The target was a HEPN domain-containing protein from Thermoplasmata, possibly represented here by a single domain. Its site was a largely helical surface of hydrophobic, polar and charged side chains.

Target sequence: MESDKTEDEKVQEYYNLSLVYLKSAEVSLERGLYEPALFNAIHALELALKSALLKRQPSSWKTHNVGGIFSKLFKSEVNDEDCRRINVILSKYNLPRYPSNYLPDATEIKRDIAFIKRIIYDIIPELIRS

Starting minibinder, 94 residues: DDENLTAEEKEKIIEAKVEEINKYFMKERKKGAKKPKKGSLFEYIKFNKVFKLLYKRLEILLKYFKALDDGDKDKAKKLKKKLKKAKKKVKKAL

Predicted starting complex, target first:
């Protein structure tokens, strides 16, 4: 049997991959490893947003401006404050691959991860539902 | 036998794999502190072969445990083979 994937299967794969990175972020956070937790959570957010982009407009999923395109495409489904906050997190936490001067405290990281979890668990599933 | 693993045992196995990822992450962060590089976090993870292998192993492990929990023996058998290959690739890369 062929293993060719439909577009809906690819959407689900991106979403499931976002959950893998989110699991990694949650474990890291429980261990007090805030920098790995932050990187994994941001990566999870980007993957979840890409799943929604692929669902709505398959030609857009290769964008490097995931937050901007998401806000444009989902303007009527996701309130402006959540879209703004997504873009602040993606831009604010656009760290270089290696150490930078930005080291948010644990409270800030926990708050951002809680927001990311709400987007991934509560918002994105509704946007990728068939 | 993996079918006899409790939820707690599965969680500890998952946590151990995440700790390996964190160990490698901290190693790469120390290297970067000496020689800062440009690029986004997303692009770094996407193209870093060791991170890719570590995350692929974690993905397969989670799918395998889900297949076991669902009682889907055929899927679990396929995923166990994939997990074995992923484990070997990680060991070789590290």
């Amino acid at each position: 049997m062929e293993s060719d994937k439909t577009e809906d299967e690819k959407v689900q794969e991106y979403y499931n991959l976002s959950l893998v990175y989110l699991k990694s972020a949650e474990v890291s956070l429980e261990r007090g490893l805030y920098e790995p937790a932050l990187f994994n959570a941001i990566h999870a957010l980007e993957l979840a947003l890409k799943s929604a982009l692929l669902k709505r407009q398959p030609s857009s999923w290769k964008t490097h401006n995931v937050g901007g395109i998401f806000s444009k495409l989902f303007k009527s489904e996701v309130n402006d404050e959540d879209c703004r906050r997504i873009n602040v997190i993606l831009s604010k936490y656009n760290l270089p691959r290696y150490p930078s001067n930005y080291l948010p405290d644990a409270t800030e990281i926990k708050r951002d991860i809680a927001f990311i979890k709400r987007i991934i668990y509560d918002i994105i599933p509704e946007l990728i539902r068939s | 036998d993996d079918e006899n693993l409790t939820a707690e045992e599965k969680e500890k196995i998952i946590e151990a794999k995440v700790e390996e990822i964190n160990k490698y992450f901290m190693k790469e962060r120390k290297k970067g502190a000496k020689k800062p590089k440009k690029g986004s976090l997303f692009e770094y993870i996407k193209f870093n072969k060791v991170f890719k292998l570590l995350y692929k192993r974690l993905e397969i492990l989670l799918k395998y445990f889900k297949a076991l929990d669902d009682g889907d023996k055929d899927k679990a058998k396929k995923l166990k083979k994939k997990l074995k290959k992923a484990k070997k690739k990680v060991k070789k890369a590290l």

All structures and binding outcomes came from computation, and none was measured. Each candidate carried two binder substitutions, made on the best design so far and compared with it.

The first candidate combined p.Val18Leu and p.Ile45Asn. Val18, in binder helix 1, lay against target Ser24 and Val27; Ile45, in helix 2, had no consistent contact. Modeling suggested a large loss of affinity. No reliable complex emerged, so the cause could not be traced.

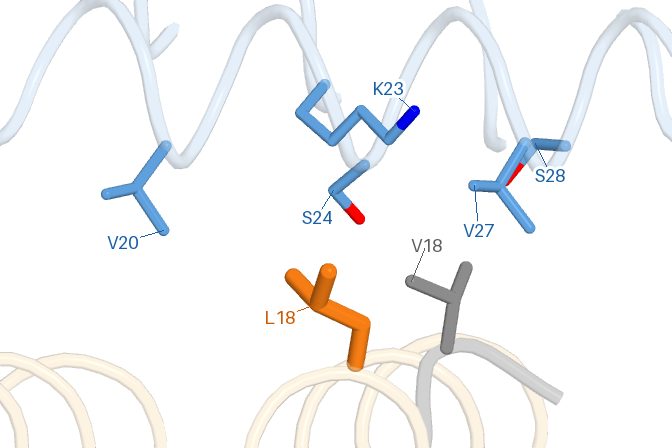
The p.Val18Leu site near target Ser24 and Val27, with the old side chain gray, the new one orange and target residues blue. Dashes in these pictures mark polar contacts in a single prediction; the discussion ignores those that don't recur across predictions.

Next, p.Glu28Ile in helix 1 and p.Ile45Ala replaced residues with no regular hold on the target. There was reason to expect much weaker binding. Neither new residue made contact, but the binder shifted and its Arg29 lost hydrogen bonds to the backbone of target residues 96–98, suggesting an indirect effect.

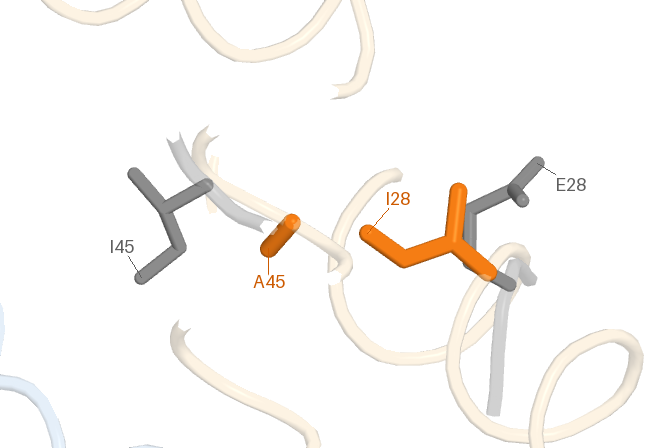
The p.Ile45Ala and p.Glu28Ile sites, with no target residue close enough to draw.

The pair p.Glu11Asp and p.Arg29Glu altered helix 1. Glu11 had a salt bridge to target Lys23. Arg29 had one to target Glu35, alongside its backbone bonds and packing against Tyr98 and Pro99. This variant was predicted to be a far worse binder. The shorter Asp11 hardly reached target Lys23, and Glu29 faced target Glu35, probably turning attraction into repulsion.

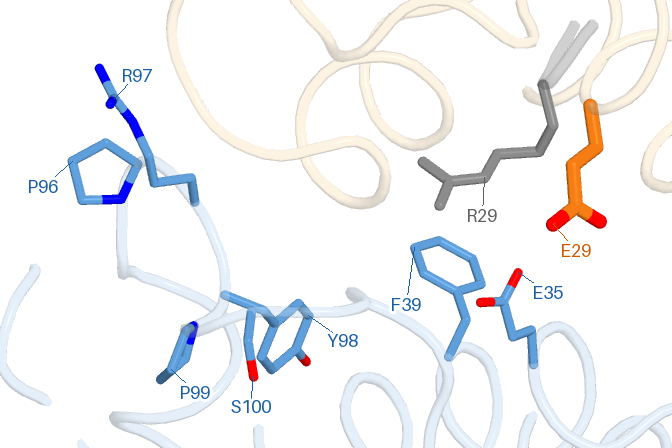
The p.Arg29Glu site with target Glu35 and residues 96–100.

With p.Arg29Phe came p.Leu62Lys, replacing a helix 3 leucine that rested on target Val20. In the model, the variant engaged the target less strongly. Lys62 still reached target Val20 and Phe29 touched target Glu35, but the ring could supply neither arginine's charge nor its hydrogen bonds, a plausible cost.

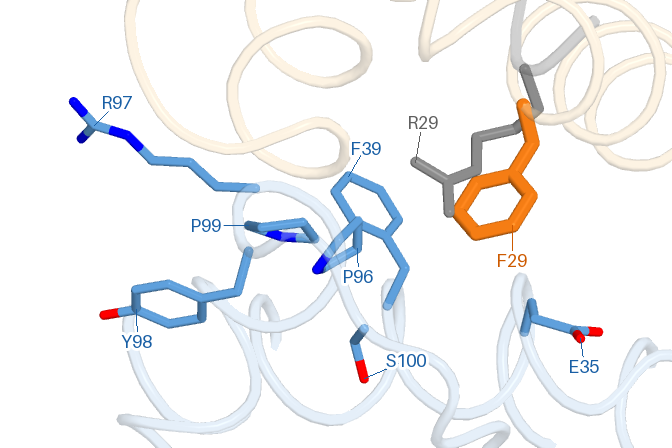
The p.Arg29Phe site with target Glu35 and residues 96–100.

Another candidate joined p.Ile14Asp and p.Phe42Arg. Ile14, in helix 1, leaned on target Lys23, while Phe42, in helix 2, had no settled partner. The predicted interaction was severely undermined. The complex was too uncertain to read, though charging two hydrophobic positions might have disturbed packing.

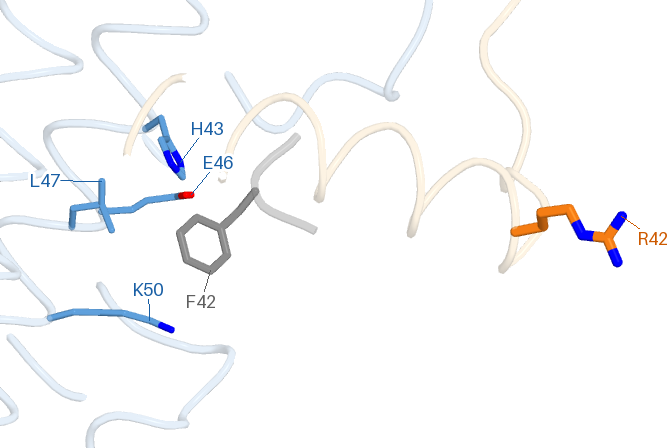
The p.Phe42Arg variant laid onto the earlier pose, near target His43, Glu46, Leu47 and Lys50.

In helix 3, p.Tyr55Arg replaced a ring that contacted target Tyr21 and hydrogen-bonded to Asn40, and p.Glu59Met replaced a neighbor of target Val20. Predicted binding was weaker. The binder moved, leaving Arg55 against target Tyr21 and His43, and Met59 grazing target Leu17. Arginine perhaps suited this surface less well than a ring.

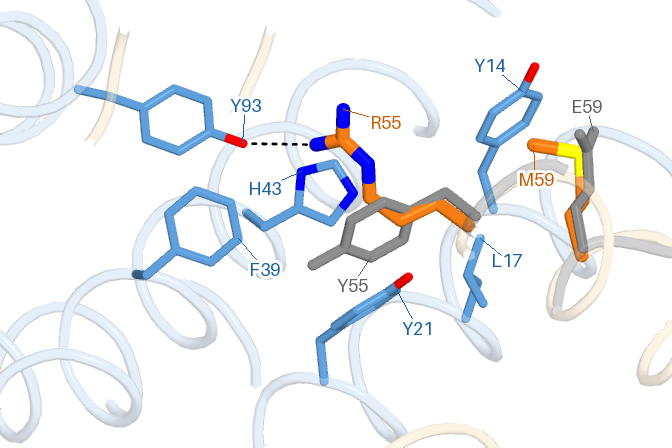
The p.Tyr55Arg and p.Glu59Met sites with target Leu17, Tyr21 and His43.

The substitution p.Lys37Glu, at a loop residue that brushed target Arg97 and Tyr98, accompanied p.Leu62Val over target Val20. Modeling suggested that the binder lost affinity. Glu37 made no lasting contact. Val62 kept its partner, but binder Ile14 and Glu59 lost theirs, hinting at a looser fit.

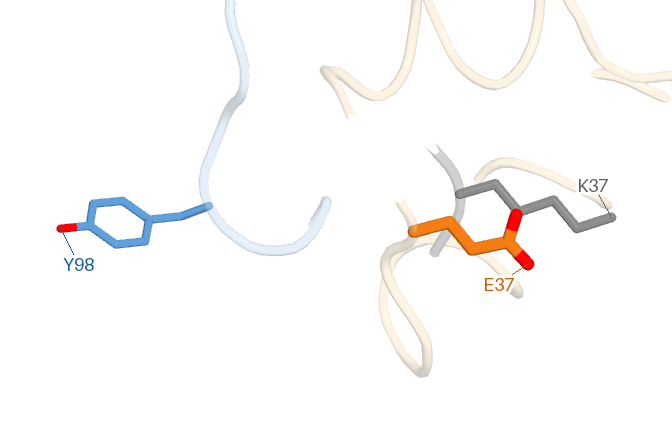
The p.Lys37Glu site near target Tyr98.

Then came p.Phe25Met and p.Glu28Lys in helix 1. Phe25 covered target Glu35, Pro36 and Phe39, whereas Glu28 had no partner. Binding was expected to weaken. Met25 retained only target Pro36, and binder Arg29 lost part of its grip. The flexible chain probably covered this patch less well than the ring.

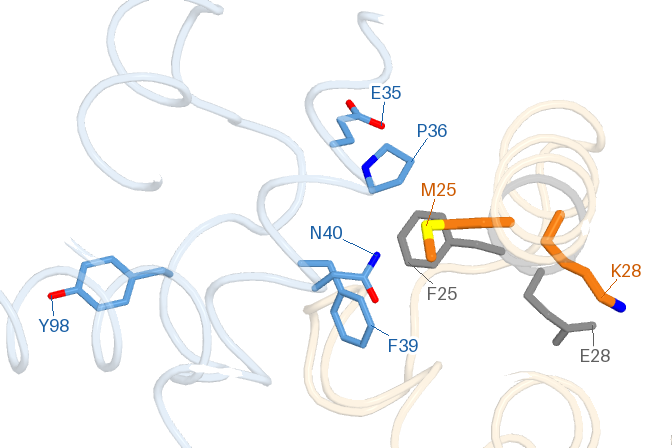
The p.Phe25Met and p.Glu28Lys sites with target Glu35, Pro36 and Phe39.

Next, p.Glu28Phe was paired with p.Phe42Arg, both at positions without stable target contacts. The variant was a worse binder by prediction. The new residues found no partners, the binder shifted, and its Arg29 lost the backbone bonds. No direct contact explained the result.

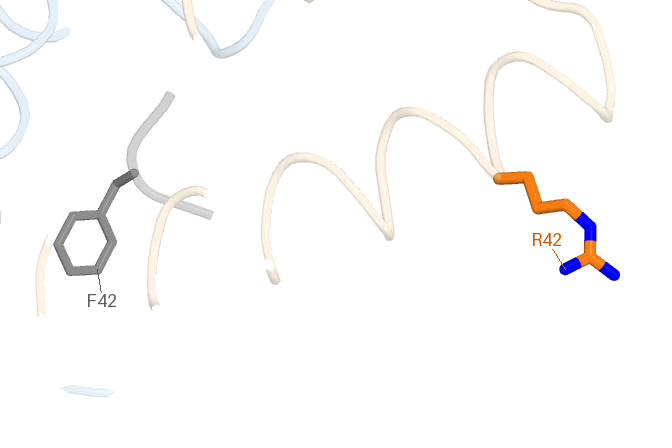
The p.Phe42Arg site, with no target residue close enough to draw.

A further candidate combined p.Glu11Asp, at the bridge to target Lys23, with p.Val18Phe, over target Ser24 and Val27. Its modeled engagement was far weaker. Asp11 lost the bridge, Phe18 kept only target Ser24, and binder Ile14 and Glu15 lost packing. The bulky ring may have pushed helix 1 away.

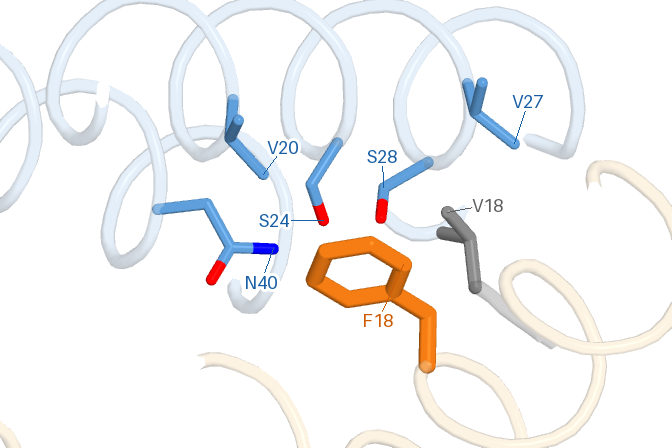
The p.Val18Phe site with target Ser24, Val27 and Ser28.

The pair p.Phe25Lys and p.Lys38Gln replaced the ring over target Glu35, Pro36 and Phe39 and a loop residue that skimmed target Arg97. The computed interaction was undermined. Lys25 hydrogen-bonded to target Asn40 but gave up the ring's packing, probably a poor exchange. Gln38 had no partner.

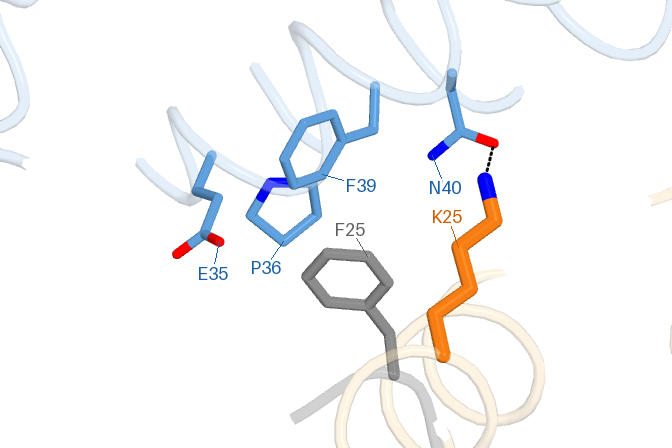
The p.Phe25Lys site with target Glu35, Pro36, Phe39 and Asn40.

Next were p.Gly39His, at a loop glycine lightly touching target residues 95–97, and p.Ile45Leu, at a position without regular contact. Predicted binding was stronger, and both were carried forward. His39 only grazed target Arg97 and Leu45 had no firm partner, so direct contacts explained little. Binder Tyr55 gained packing and a hydrogen bond with target Ser24. Binder Arg29 lost its backbone bonds, so their loss alone probably did not explain the earlier setbacks.

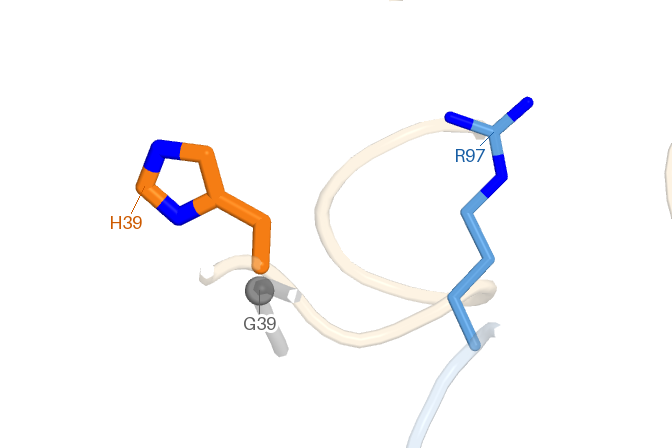
The p.Gly39His site near target Arg97.

On this new background, p.Phe42Leu was tried with p.Glu59Phe. Phe42 now sat against target Phe39, Ile42, His43 and Tyr93, and Glu59 against target Val20. Modeling suggested a large drop in affinity. Leu42 kept only target Phe39 and Tyr93, while Phe59 touched target Leu17 and Val20. Reduced coverage at 42 or crowding at 59 could have been responsible.

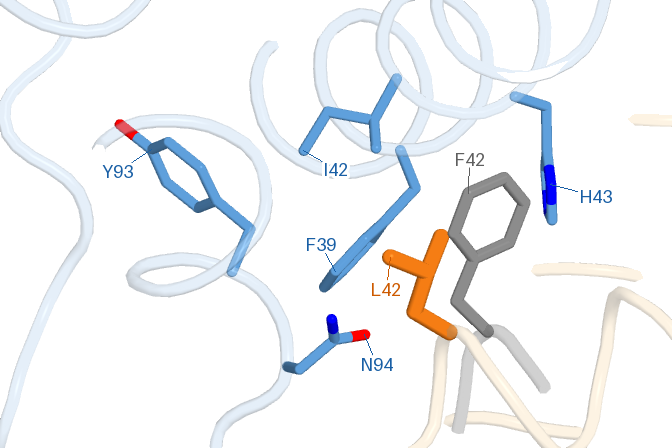
The p.Phe42Leu site with target Phe39, Ile42, His43 and Tyr93.

In helix 3, p.Tyr55Asn accompanied p.Leu62Glu. Tyr55 contacted target Val20, Tyr21, Ser24 and Asn40, and Leu62 touched target Val20 and Lys23. There was reason to expect weaker binding. The binder docked differently, with Asn55 hydrogen-bonded to target Tyr21 and Glu62 reaching target Tyr14 and Lys50. These polar contacts apparently did not repay the lost hydrophobic packing.

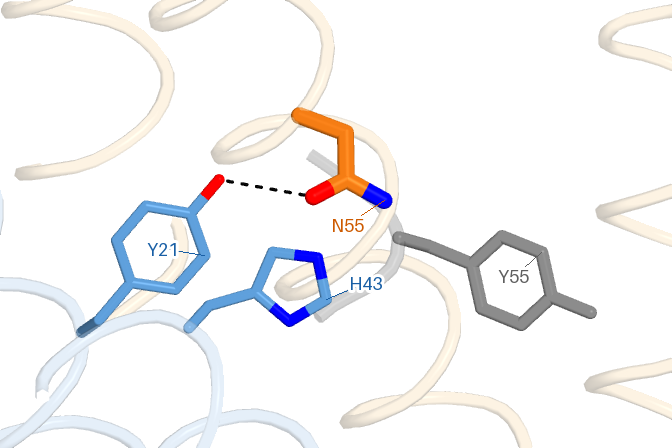
The p.Tyr55Asn site with target Tyr21 and His43.

Next came p.Tyr44Phe and p.Phe51Ala. Tyr44, in helix 2, rested on target Arg97; Phe51, in helix 3, just reached target Tyr21 and Asn40. The variant was predicted to be a much worse binder. Both positions lost contact and the binder shifted. The missing hydroxyl may have mattered, or Phe51 may have supported the binder's own packing.

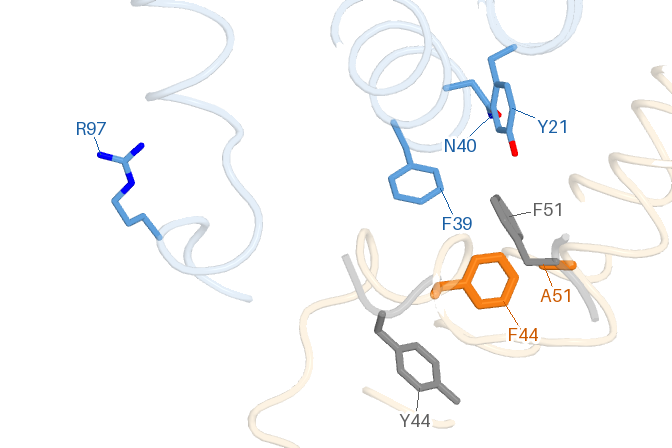
The p.Phe51Ala and p.Tyr44Phe sites with target Tyr21, Asn40 and Arg97.

The loop substitution p.Lys38Pro, at a residue now without a partner, was combined with p.Tyr55Phe, whose old hydroxyl could bond to target Ser24 and Asn40. The modeled variant engaged the target more strongly, and both were kept. Phe55 lay against target Tyr21, Ser24 and Asn40 without hydrogen bonds, suggesting that the ring mattered more than the hydroxyl. Pro38 made no contact but may have stiffened the loop.

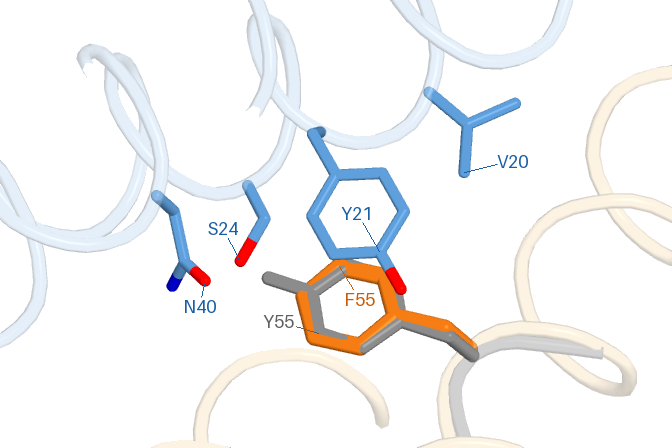
The p.Tyr55Phe site with target Val20, Tyr21, Ser24 and Asn40.

Then p.Glu19Asp was paired with p.Leu41Tyr. Glu19, in helix 1, formed a salt bridge with target Arg31, and Leu41, in helix 2, scarcely reached target Leu95. The predicted interaction was reinforced, and both were retained. Asp19 preserved the bridge. Tyr41 packed against target Glu35, Pro36, Phe39 and Asn40, with a backbone hydrogen bond involving Glu35 and another bond to Asn40. A ring with a polar tip plausibly suited this mixed patch, though it was not tested alone.

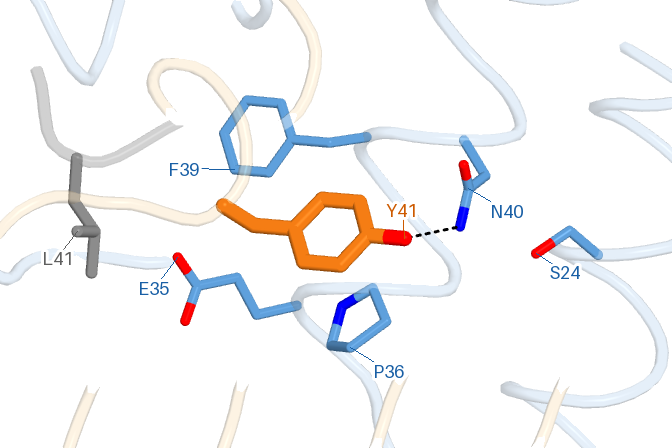
The p.Leu41Tyr site with target Glu35, Pro36, Phe39 and Asn40.

That candidate was the best overall, with a confidently modeled interface and far stronger predicted binding than the start. It carried p.Glu19Asp, p.Lys38Pro, p.Gly39His, p.Leu41Tyr, p.Ile45Leu and p.Tyr55Phe.

Final sequence: DDENLTAEEKEKIIEAKVDEINKYFMKERKKGAKKPKPHSYFEYLKFNKVFKLLFKRLEILLKYFKALDDGDKDKAKKLKKKLKKAKKKVKKAL

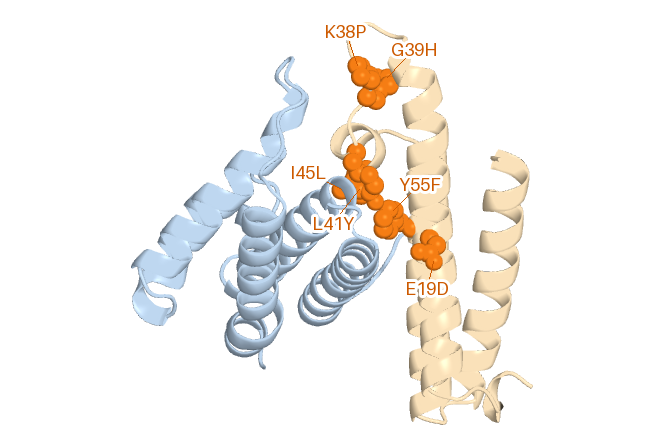
The final complex, with the target pale blue, the binder pale orange and side chains that differ from the start as orange spheres.

Because substitutions came in pairs, each position's preference remained an inference. The predictions favored aromatic and hydrophobic cover around target Tyr21, Pro36, Phe39 and Tyr93, supplied in the final binder by Tyr41, Phe42, Leu45 and Phe55. They also favored keeping binder Phe25 beside target Glu35, a compact Val18 against target Ser24 and Val27, and leucines at 58 and 62 over target Val20. Complementary charges completed the interface: binder Glu11 met target Lys23, binder Glu15 and Asp19 met target Arg31, and binder Arg29 met target Glu35, while binder Asn22 hydrogen-bonded to target Ser28.

The predictions argued against extra bulk at binder position 18, a shorter acid at 11, loss of the positive charge at 29, and non-aromatic replacements at 25, 42, 51 or 55. Trading hydrophobic packing for new polar contacts was disfavored, and even positions that made no target contact could not be assumed free to change.